A tryptophan on a strand of the target, a ubiquitin-like domain-containing protein from Gemmatimonadota, is the most distinctive residue of this site. It shares the surface with a methionine, an isoleucine and several charged side chains. The binder is a 63-residue minibinder with a leading loop and two helices. Nothing here is measured in a lab: structures and outcomes alike are computed predictions.

Target sequence: MTAPTMPVRVMVSDAWDEVRFDVPPTTTLAEVKWRALAVTRVSGDPGGFVVKFRGAELADEALTLADAGVVPNGALIVLARRRRPVR

Starting binder: QDEPNDAGQSPEQMLAEFLDILLAIIEVLIEQGASRENLRRAARFAAKSEADFLRRVRRRLAQ

Predicted complex (target, then binder):
């Protein structure tokens, strides 16, 4: 059984890549983030990355896309929270 | 009329989205350095993002 889906676009800045998903609006920001990082093969703990939408960080990643106000074909940005450690 | 649907987004919101993408590109360049390869990647992605932005805005304003 398939739920209705909405298209979203996710730029993974550290991968220089954009991925596109069709997911239910009930999908959380956290899930979208880790899926985007996984598909682009960006290593690191997902907690080290932030999600931005329309210029603002969406800090409560337990929110769904709908609750966060993400619209169909909305562009999310996933980027490292701070400079990566030099090691 | 296209898929995906841009309903609920104004041209101003589309611009803000594009500018946010550009800022993210700049942050990565500062963090990783503006090597030739990184500048090429940044320019290519910025050009793609601009093209997407212009297409969406033109479509919206043609309504």
């Amino acid at each position: 059984m398939t739920a209705p889906t909405m298209p979203v676009r996710v730029m993974v800045s550290d991968a220089w890549d954009e991925v596109r998903f069709d997911v239910p609006p009930t999908t959380t920001l956290a899930e979208v983030k880790w899926r985007a990082l996984a598909v682009t093969r960006v290593s690191g703990d997902p907690g080290g990355f932030v999600v931005k939408f329309r210029g603002a960080e969406l800090a409560d990643e337990a929110l769904t896309l709908a609750d966060a106000g993400v619209v169909p074909n909305g562009a999310l940005i996933v980027l490292a929270r701070r400079r990566r450690p030099v090691r | 009329q296209d898929e995906p649907n841009d309903a609920g987004q104004s041209p101003e919101q589309m611009l803000a989205e594009f500018l946010d993408i550009l800022l993210a590109i700049i942050e990565v360049l500062i963090e990783q350095g503006a090597s030739r390869e990184n500048l090429r990647r940044a320019a290519r992605f910025a050009a793609k993002s601009e093209a997407d932005f212009l297409r969406r805005v033109r479509r919206r304003l043609a309504q």

Each round mutates the reference, meaning the best binder so far, which is initially the starting design. Target residues are marked as such; all others are the binder's.

## Round 1: Q13D/E17W/L29R/A42M

In helix 1, Gln13 rests on target Arg54, while Glu17 forms a salt bridge with target Arg9 and hydrogen-bonds to the backbone of target Ala75. Leu29, and Ala42 in helix 2, touch target Trp16. For binding, the set is predicted to be very harmful. No reliable pose emerges; losing Glu17's polar bonds is one possible cause.

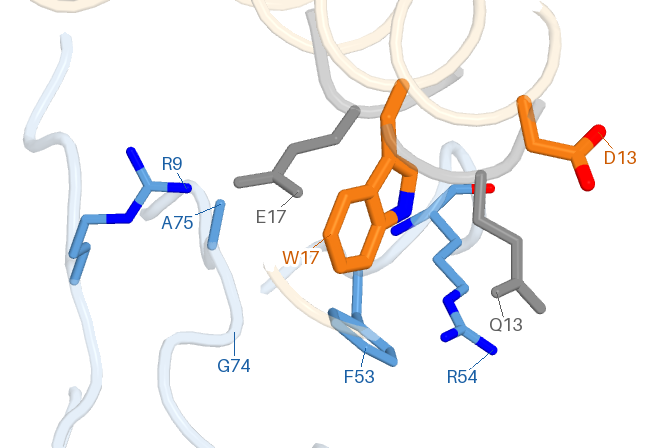
E17W and Q13D, old side chains gray and new ones orange, with target Arg9, Arg54 and Ala75 in blue. In every panel, a dashed line is a polar contact in that particular model; the text follows the consensus of the predictions, so the two can differ.

## Round 2: E17M/I21A/I25M/A42L

Glu17 changes again, along with Ile21, which lies against target Met11, and Ile25 and Ala42, both on target Trp16. Per the model, the combination probably impairs recognition. The binder's placement is uncertain, so blame cannot be divided.

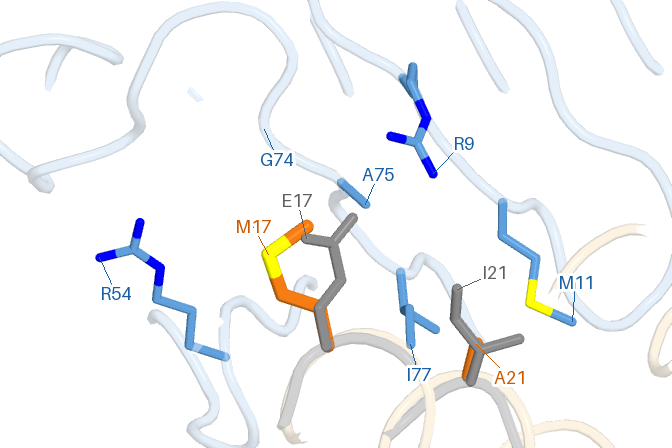
E17M and I21A laid onto the earlier pose, with target Arg9, Met11 and Ala75.

## Round 3: D20E/E31D/R41Y/F45D

Asp20 grazes target Gly55 and Ile77, and Glu31 grazes target Arg82 through Arg84. In helix 2, Arg41 touches target Trp16, and Phe45 covers target Met11, Trp16, Asp17 and Glu18. These mutations may render the binder much less potent, as modelled. No dependable pose results. Aspartate at 45 would plausibly suit neither the hydrophobic nor the acidic residues facing it.

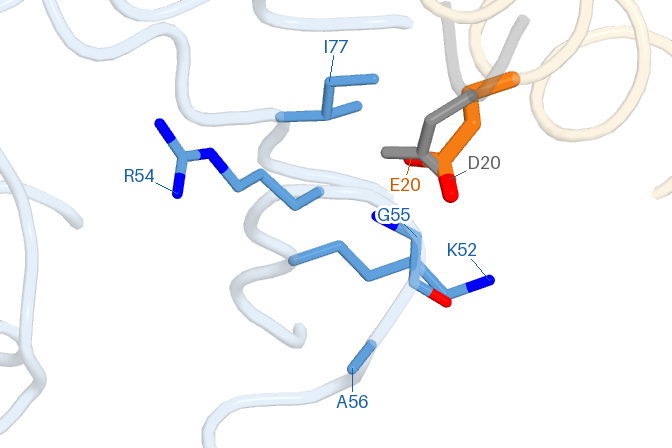
D20E with target Lys52, Gly55 and Ile77.

## Round 4: P4Y/D20I/I21L/F45I

Pro4, in the leading loop, sits against target Pro7 and Asn73; Asp20, Ile21 and Phe45 have the contacts just described. I'd call this set a predicted loser for binding. The model cannot place it confidently. Keeping positions 21 and 45 hydrophobic apparently does not suffice in this combination.

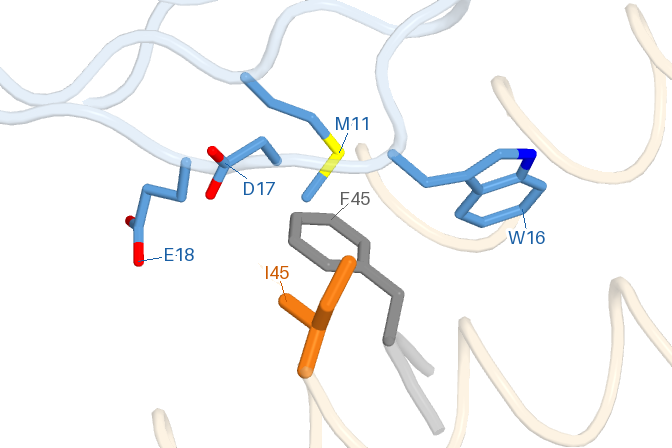
F45I with target Met11, Trp16, Asp17 and Glu18.

## Round 5: D20Y/I21F

Aromatic rings replace Asp20, near target Gly55, and Ile21, on target Met11. For predicted binding, the pair is inconsequential, and the starting design remains the reference. Tyr20 lies on target Arg54 and Gly55, and Phe21 on target Met11, Ala75 and Ile77. Target Trp16 gains binder Asn38 but loses binder Ile25 and Phe45, so gains and losses may cancel.

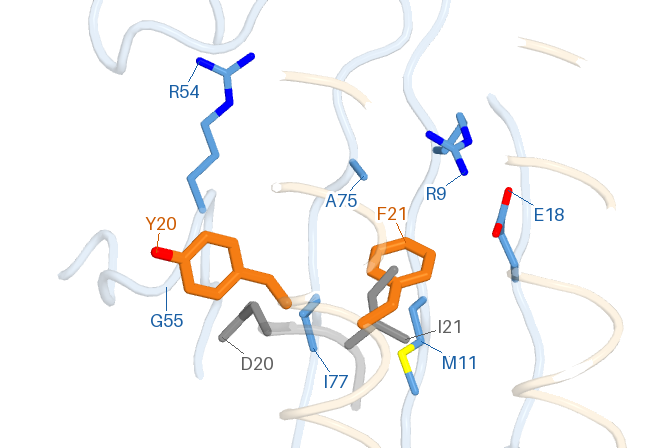
I21F and D20Y with target Met11, Arg54, Gly55 and Ile77.

## Round 6: G8Y/I21F/I25F/R56W

Loop residue Gly8 skims target Arg54, Ile21 and Ile25 meet target Met11 and Trp16 respectively, and Arg56 sits near the similarly charged target Arg9. The model suggests that these four aromatics severely impair recognition. The pose is unresolved. Since round 5 tolerates Phe21, the other rings or their combined bulk are likelier causes.

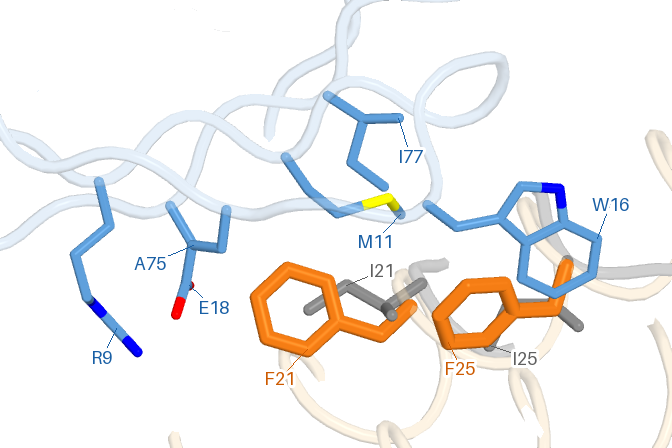
I21F and I25F with target Met11, Trp16 and Ile77.

## Round 7: D2P/A16I/I21Q/K48R

Asp2 and Ala16 have no lasting target contact, Ile21 touches target Met11, and Lys48 pairs with target Glu18. In the prediction, these mutations may render the binder far more potent, and all four enter the reference.

Ile16 reaches target Arg54, Arg48 pairs with target Asp17, and Pro2 stays free. Gln21 lies on target Met11 and Ile77 while hydrogen-bonding to target Glu18, which may suit a boundary between hydrophobic and charged surface. Target Arg9 trades its salt bridge with binder Glu17 for one with binder Asp52. No single mutation can take the credit.

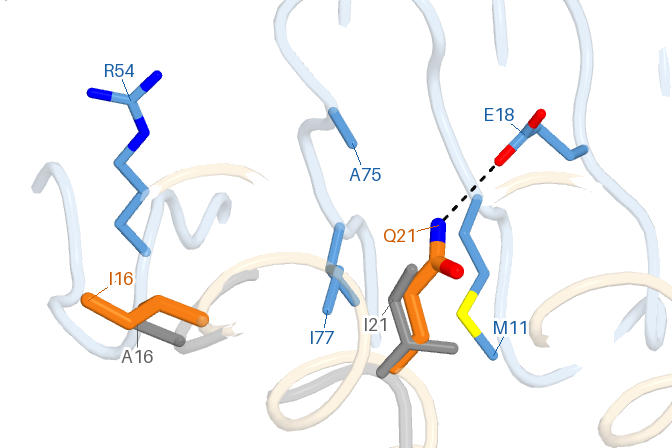
I21Q and A16I with target Met11, Glu18, Arg54 and Ile77.

## Round 8: E31A

Glu31, late in helix 1, only brushes target Arg83. I'd call E31A neutral for predicted binding, and it is not kept. Ala31 makes no stable contact, and Gln32 loses its hydrogen bond to target Asp14. The glutamate probably contributes little in this reference.

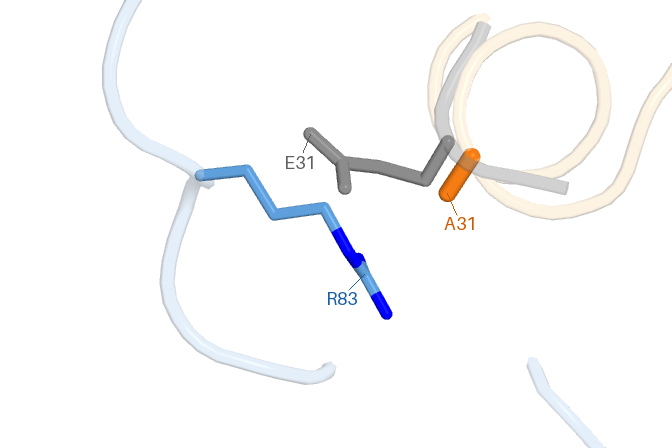
E31A with target Arg83.

## Round 9: Q9Y/V28H/A42W/R56W

Loop residue Gln9 hydrogen-bonds to target Arg54 and the backbone of target Pro72 and Asn73. Val28 and Ala42 touch target Trp16, and Arg56 bonds to the backbone of target Asn73. For binding, the set is computed to be very harmful. Tyr9 and Trp56 lose those bonds, His28 touches only target Ser13, and Trp42 stays on target Trp16. The lost polar anchors probably contribute.

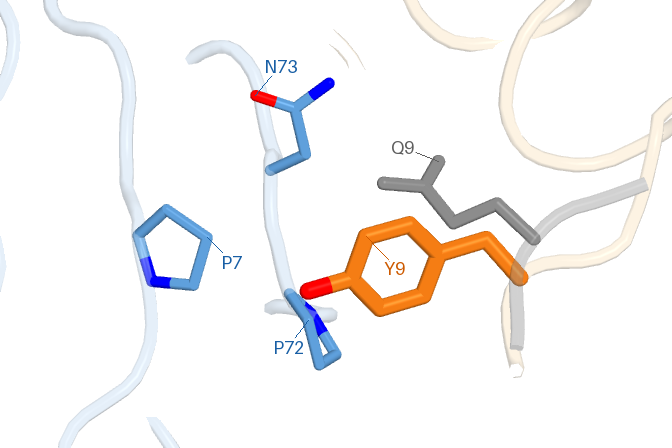
Q9Y, with the old binder laid onto the new pose, and target Pro7, Pro72 and Asn73.

## Round 10: Q9S/E31D/Q32Y/F45L

The hydrogen-bonding Gln9 and peripheral Glu31 change together with Gln32, bonded to target Asp14, and Phe45, spanning target Met11 and Trp16 through Glu18. Per the model, recognition probably suffers greatly. Tyr32 gains contacts around target Asp14 and Leu45 keeps target Met11 and Trp16, but Ser9 disengages. The pose shifts, and Gln13, Ile16 and Glu17 stop resting on target Arg54, perhaps because serine is too short to anchor the loop.

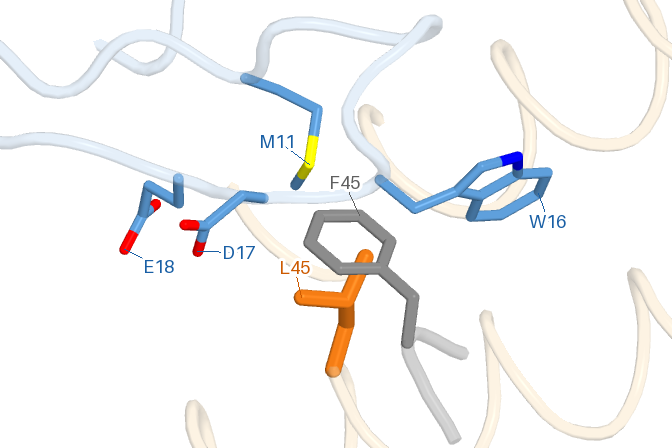
F45L with target Met11, Trp16, Asp17 and Glu18.

## Round 11: Q9Y

Gln9, which touches target Val71 and bonds to target Arg54, Pro72 and Asn73, now changes alone. Q9Y may leave the binder less potent than the reference, as computed. Tyr9 bonds to the backbone of target Asn73 and Gly74 but misses target Arg54 and Pro72, while Glu17 and Arg56 lose their backbone bonds. Glutamine's flexible amide seems to fit this network better than a ring does.

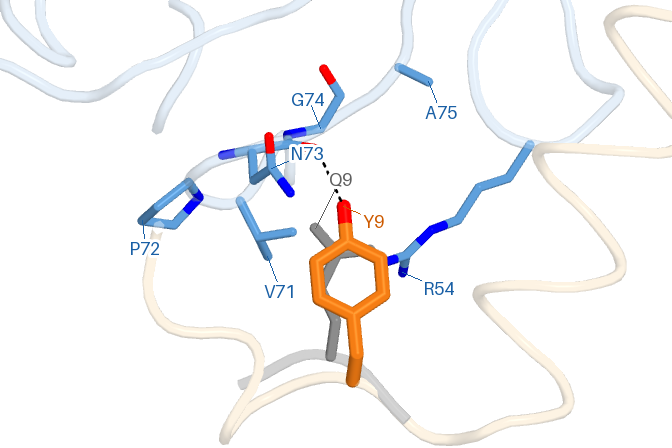
Q9Y with target Arg54, Val71, Pro72, Asn73 and Gly74.

## Round 12: D52H

Asp52, in helix 2, forms salt bridges with target Arg9 and Arg20 but lies near the acidic target Glu18. I'd call D52H neutral in the prediction, so the reference stands. His52 simply rests against target Arg9. Relief from repulsion may offset the lost salt bridges.

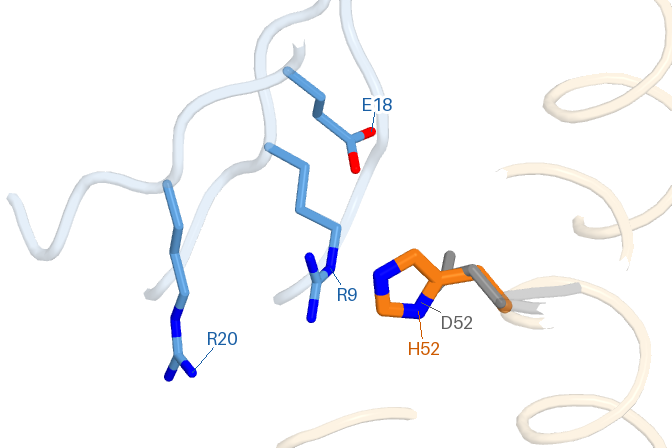
D52H with target Arg9, Glu18 and Arg20.

## Round 13: Q21E/L23A

Gln21 touches target Met11 and Ile77 and bonds to target Glu18, whereas Leu23 has no regular partner on the target. For binding, the pair is predicted to be very harmful. The binder shifts, Glu21 pairs with target Lys52, and Gln9 loses target Arg54, Val71 and Pro72. Repulsion between the new carboxylate and target Glu18 is a likely trigger, though L23A cannot be excluded.

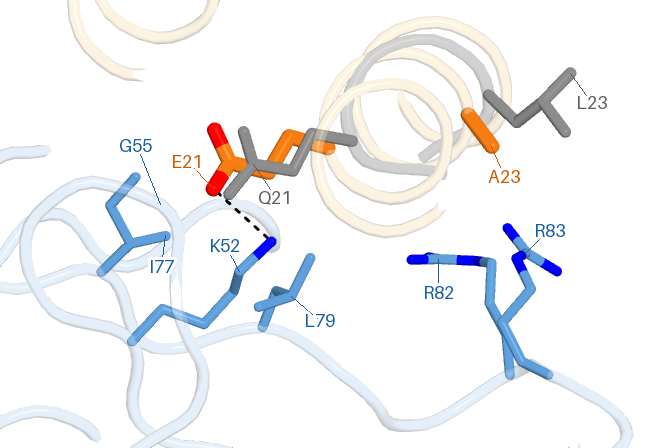
Q21E and L23A, with the old binder laid onto the new pose, and target Lys52, Ile77 and Arg82.

## Round 14: L29F

Leu29 leans on target Trp16 from helix 1. According to the model, L29F probably impairs recognition severely. There is no trustworthy pose to explain why, but the larger, rigid ring may not fit where leucine does.

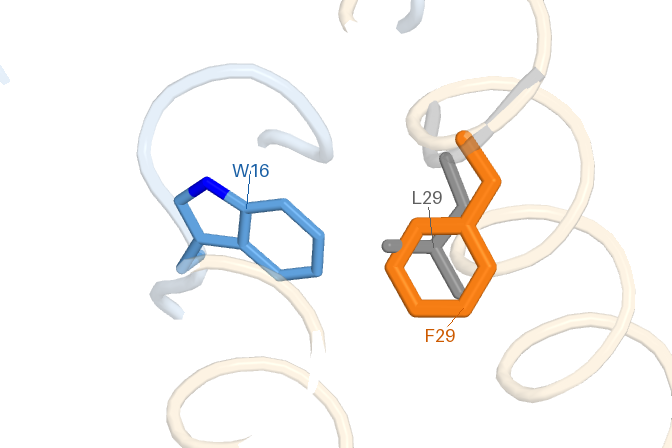
L29F laid onto the earlier pose, with target Trp16.

## Round 15: A42G

Ala42 meets target Trp16 from helix 2. Removing its methyl group may render the binder more potent, as modelled, and Gly42 joins the reference. Glycine only skims the tryptophan, and no new contact explains the gain. Extra room for the ring is a possibility, consistent with methionine, leucine and tryptophan at 42 appearing only in losing sets.

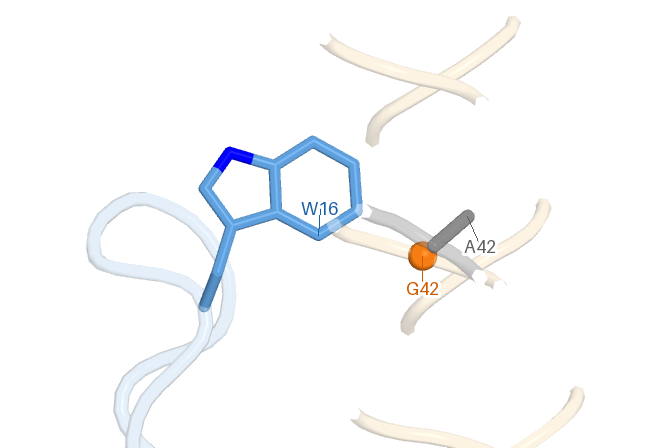
A42G with target Trp16.

## Round 16: S10T/Q13T/F45L/S49L

Ser10 and Ser49 lack persistent target contacts, Gln13 rests on target Arg54, and Phe45 covers target Met11 and Trp16 through Glu18. I'd call this set a predicted winner, and it becomes the reference. Thr10 stays free and Thr13 keeps target Arg54. Leu45 holds target Met11, Trp16 and Asp17, while Leu49 takes over target Glu18. The two leucines may share phenylalanine's job, although neither is tested alone.

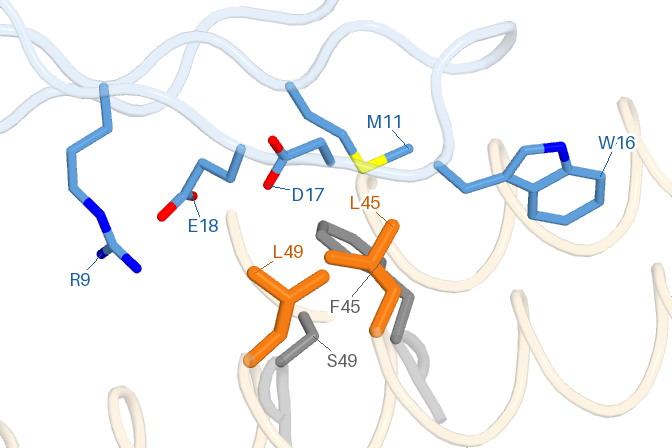
F45L and S49L with target Met11, Trp16, Asp17 and Glu18.

## Round 17: P4D/V28A

Pro4 touches target Asn73, and Val28 touches target Ser13 and Trp16. For predicted binding, the pair is beneficial, and both mutations are carried forward. Asp4 makes no lasting contact, Ala28 retains target Trp16, and Arg56 regains the backbone bond to target Asn73 that it loses in round 16. Less bulk beside the tryptophan may help again, but the loop change could equally be responsible.

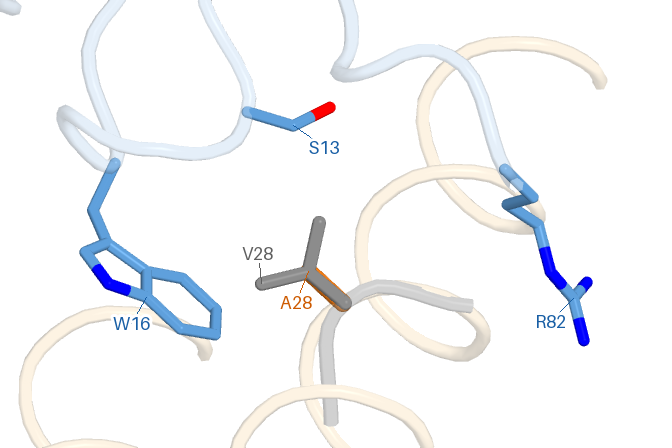
V28A with target Ser13, Trp16 and Arg82.

## Round 18: D4F/N5S/A7G/Q21K

In the loop, Asp4 is free, Asn5 lies on target Pro7 and Pro72, and Ala7 grazes target Val71 and Pro72. Gln21 still bonds to target Glu18. Per the model, these mutations probably impair recognition. Lys21 keeps target Met11 and Ile77 and forms a salt bridge with target Glu18, but Ser5 makes only glancing contact and Gln9 loses its bond to target Pro72. A looser loop may outweigh the new charge pair.

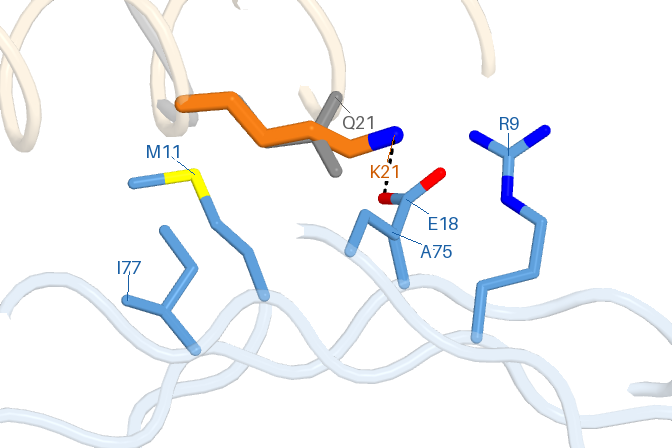
Q21K with target Met11, Glu18 and Ile77.

## Round 19: T13W/D20R/E31D/N38L

Thr13 touches target Arg54, and Asp20 bonds to the backbone of target Gly55. Glu31 now pairs with target Arg82, and Asn38 meets target Trp16. The set may render the binder less potent in the prediction. Trp13, Asp31 and Leu38 keep those partners, but Arg20 lacks the backbone bond and Ile16 leaves target Arg54. Added bulk and positive charge near that arginine may be responsible.

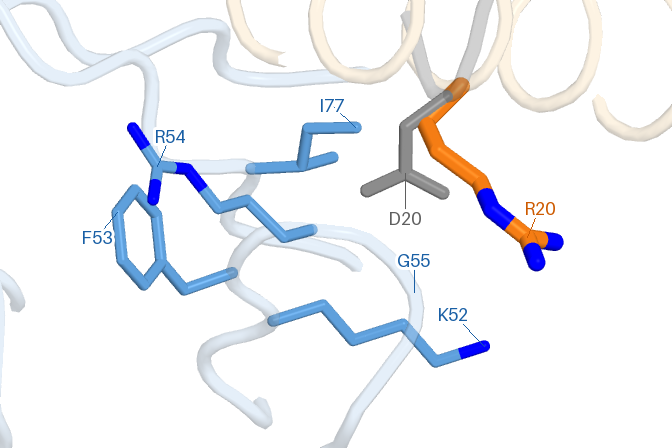
D20R with target Lys52, Arg54, Gly55 and Ile77.

## The resulting design

The overall best is the round 17 design, predicted to bind far better than the start and with a confidently modelled interface. It carries D2P/P4D/S10T/Q13T/A16I/I21Q/V28A/A42G/F45L/K48R/S49L.

Final binder: QPEDNDAGQTPETMLIEFLDQLLAIIEALIEQGASRENLRRGARLAARLEADFLRRVRRRLAQ

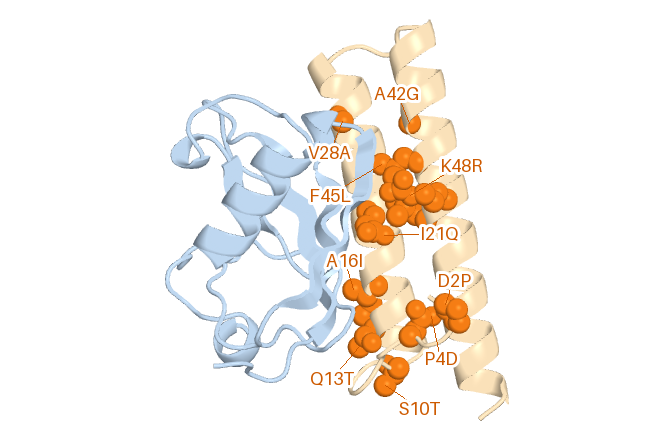
The whole final complex, target pale blue and binder pale orange, with side chains that differ from the start as orange spheres.

## What this target wants

Around target Trp16 and Met11, the predictions favor aliphatic contact without crowding: leucine at 29, glycine at 42, alanine at 28, and leucine at 45 accompanied by leucine at 49. Single mutations support the choices at 29 and 42, while the rest come from combinations.

At target Arg54 and target Val71 through Ala75, they favor a polar network of Gln9, Glu17 and Arg56, with Thr13 and Ile16 resting against the target arginine. At 21, the favored designs have a neutral glutamine that covers hydrophobic surface while bonding to target Glu18, and at 48 an arginine paired with target Asp17. Positions 31 and 52 each tolerate a loss of charge where tested alone.

The predictions argue most directly against phenylalanine at 29 and tyrosine at 9. With less certainty, they also disfavor acids at 21 or 45, large side chains at 28 or 42, and hydrophobic replacements for Glu17. A new local contact appears to be worth little when it costs the established ones elsewhere.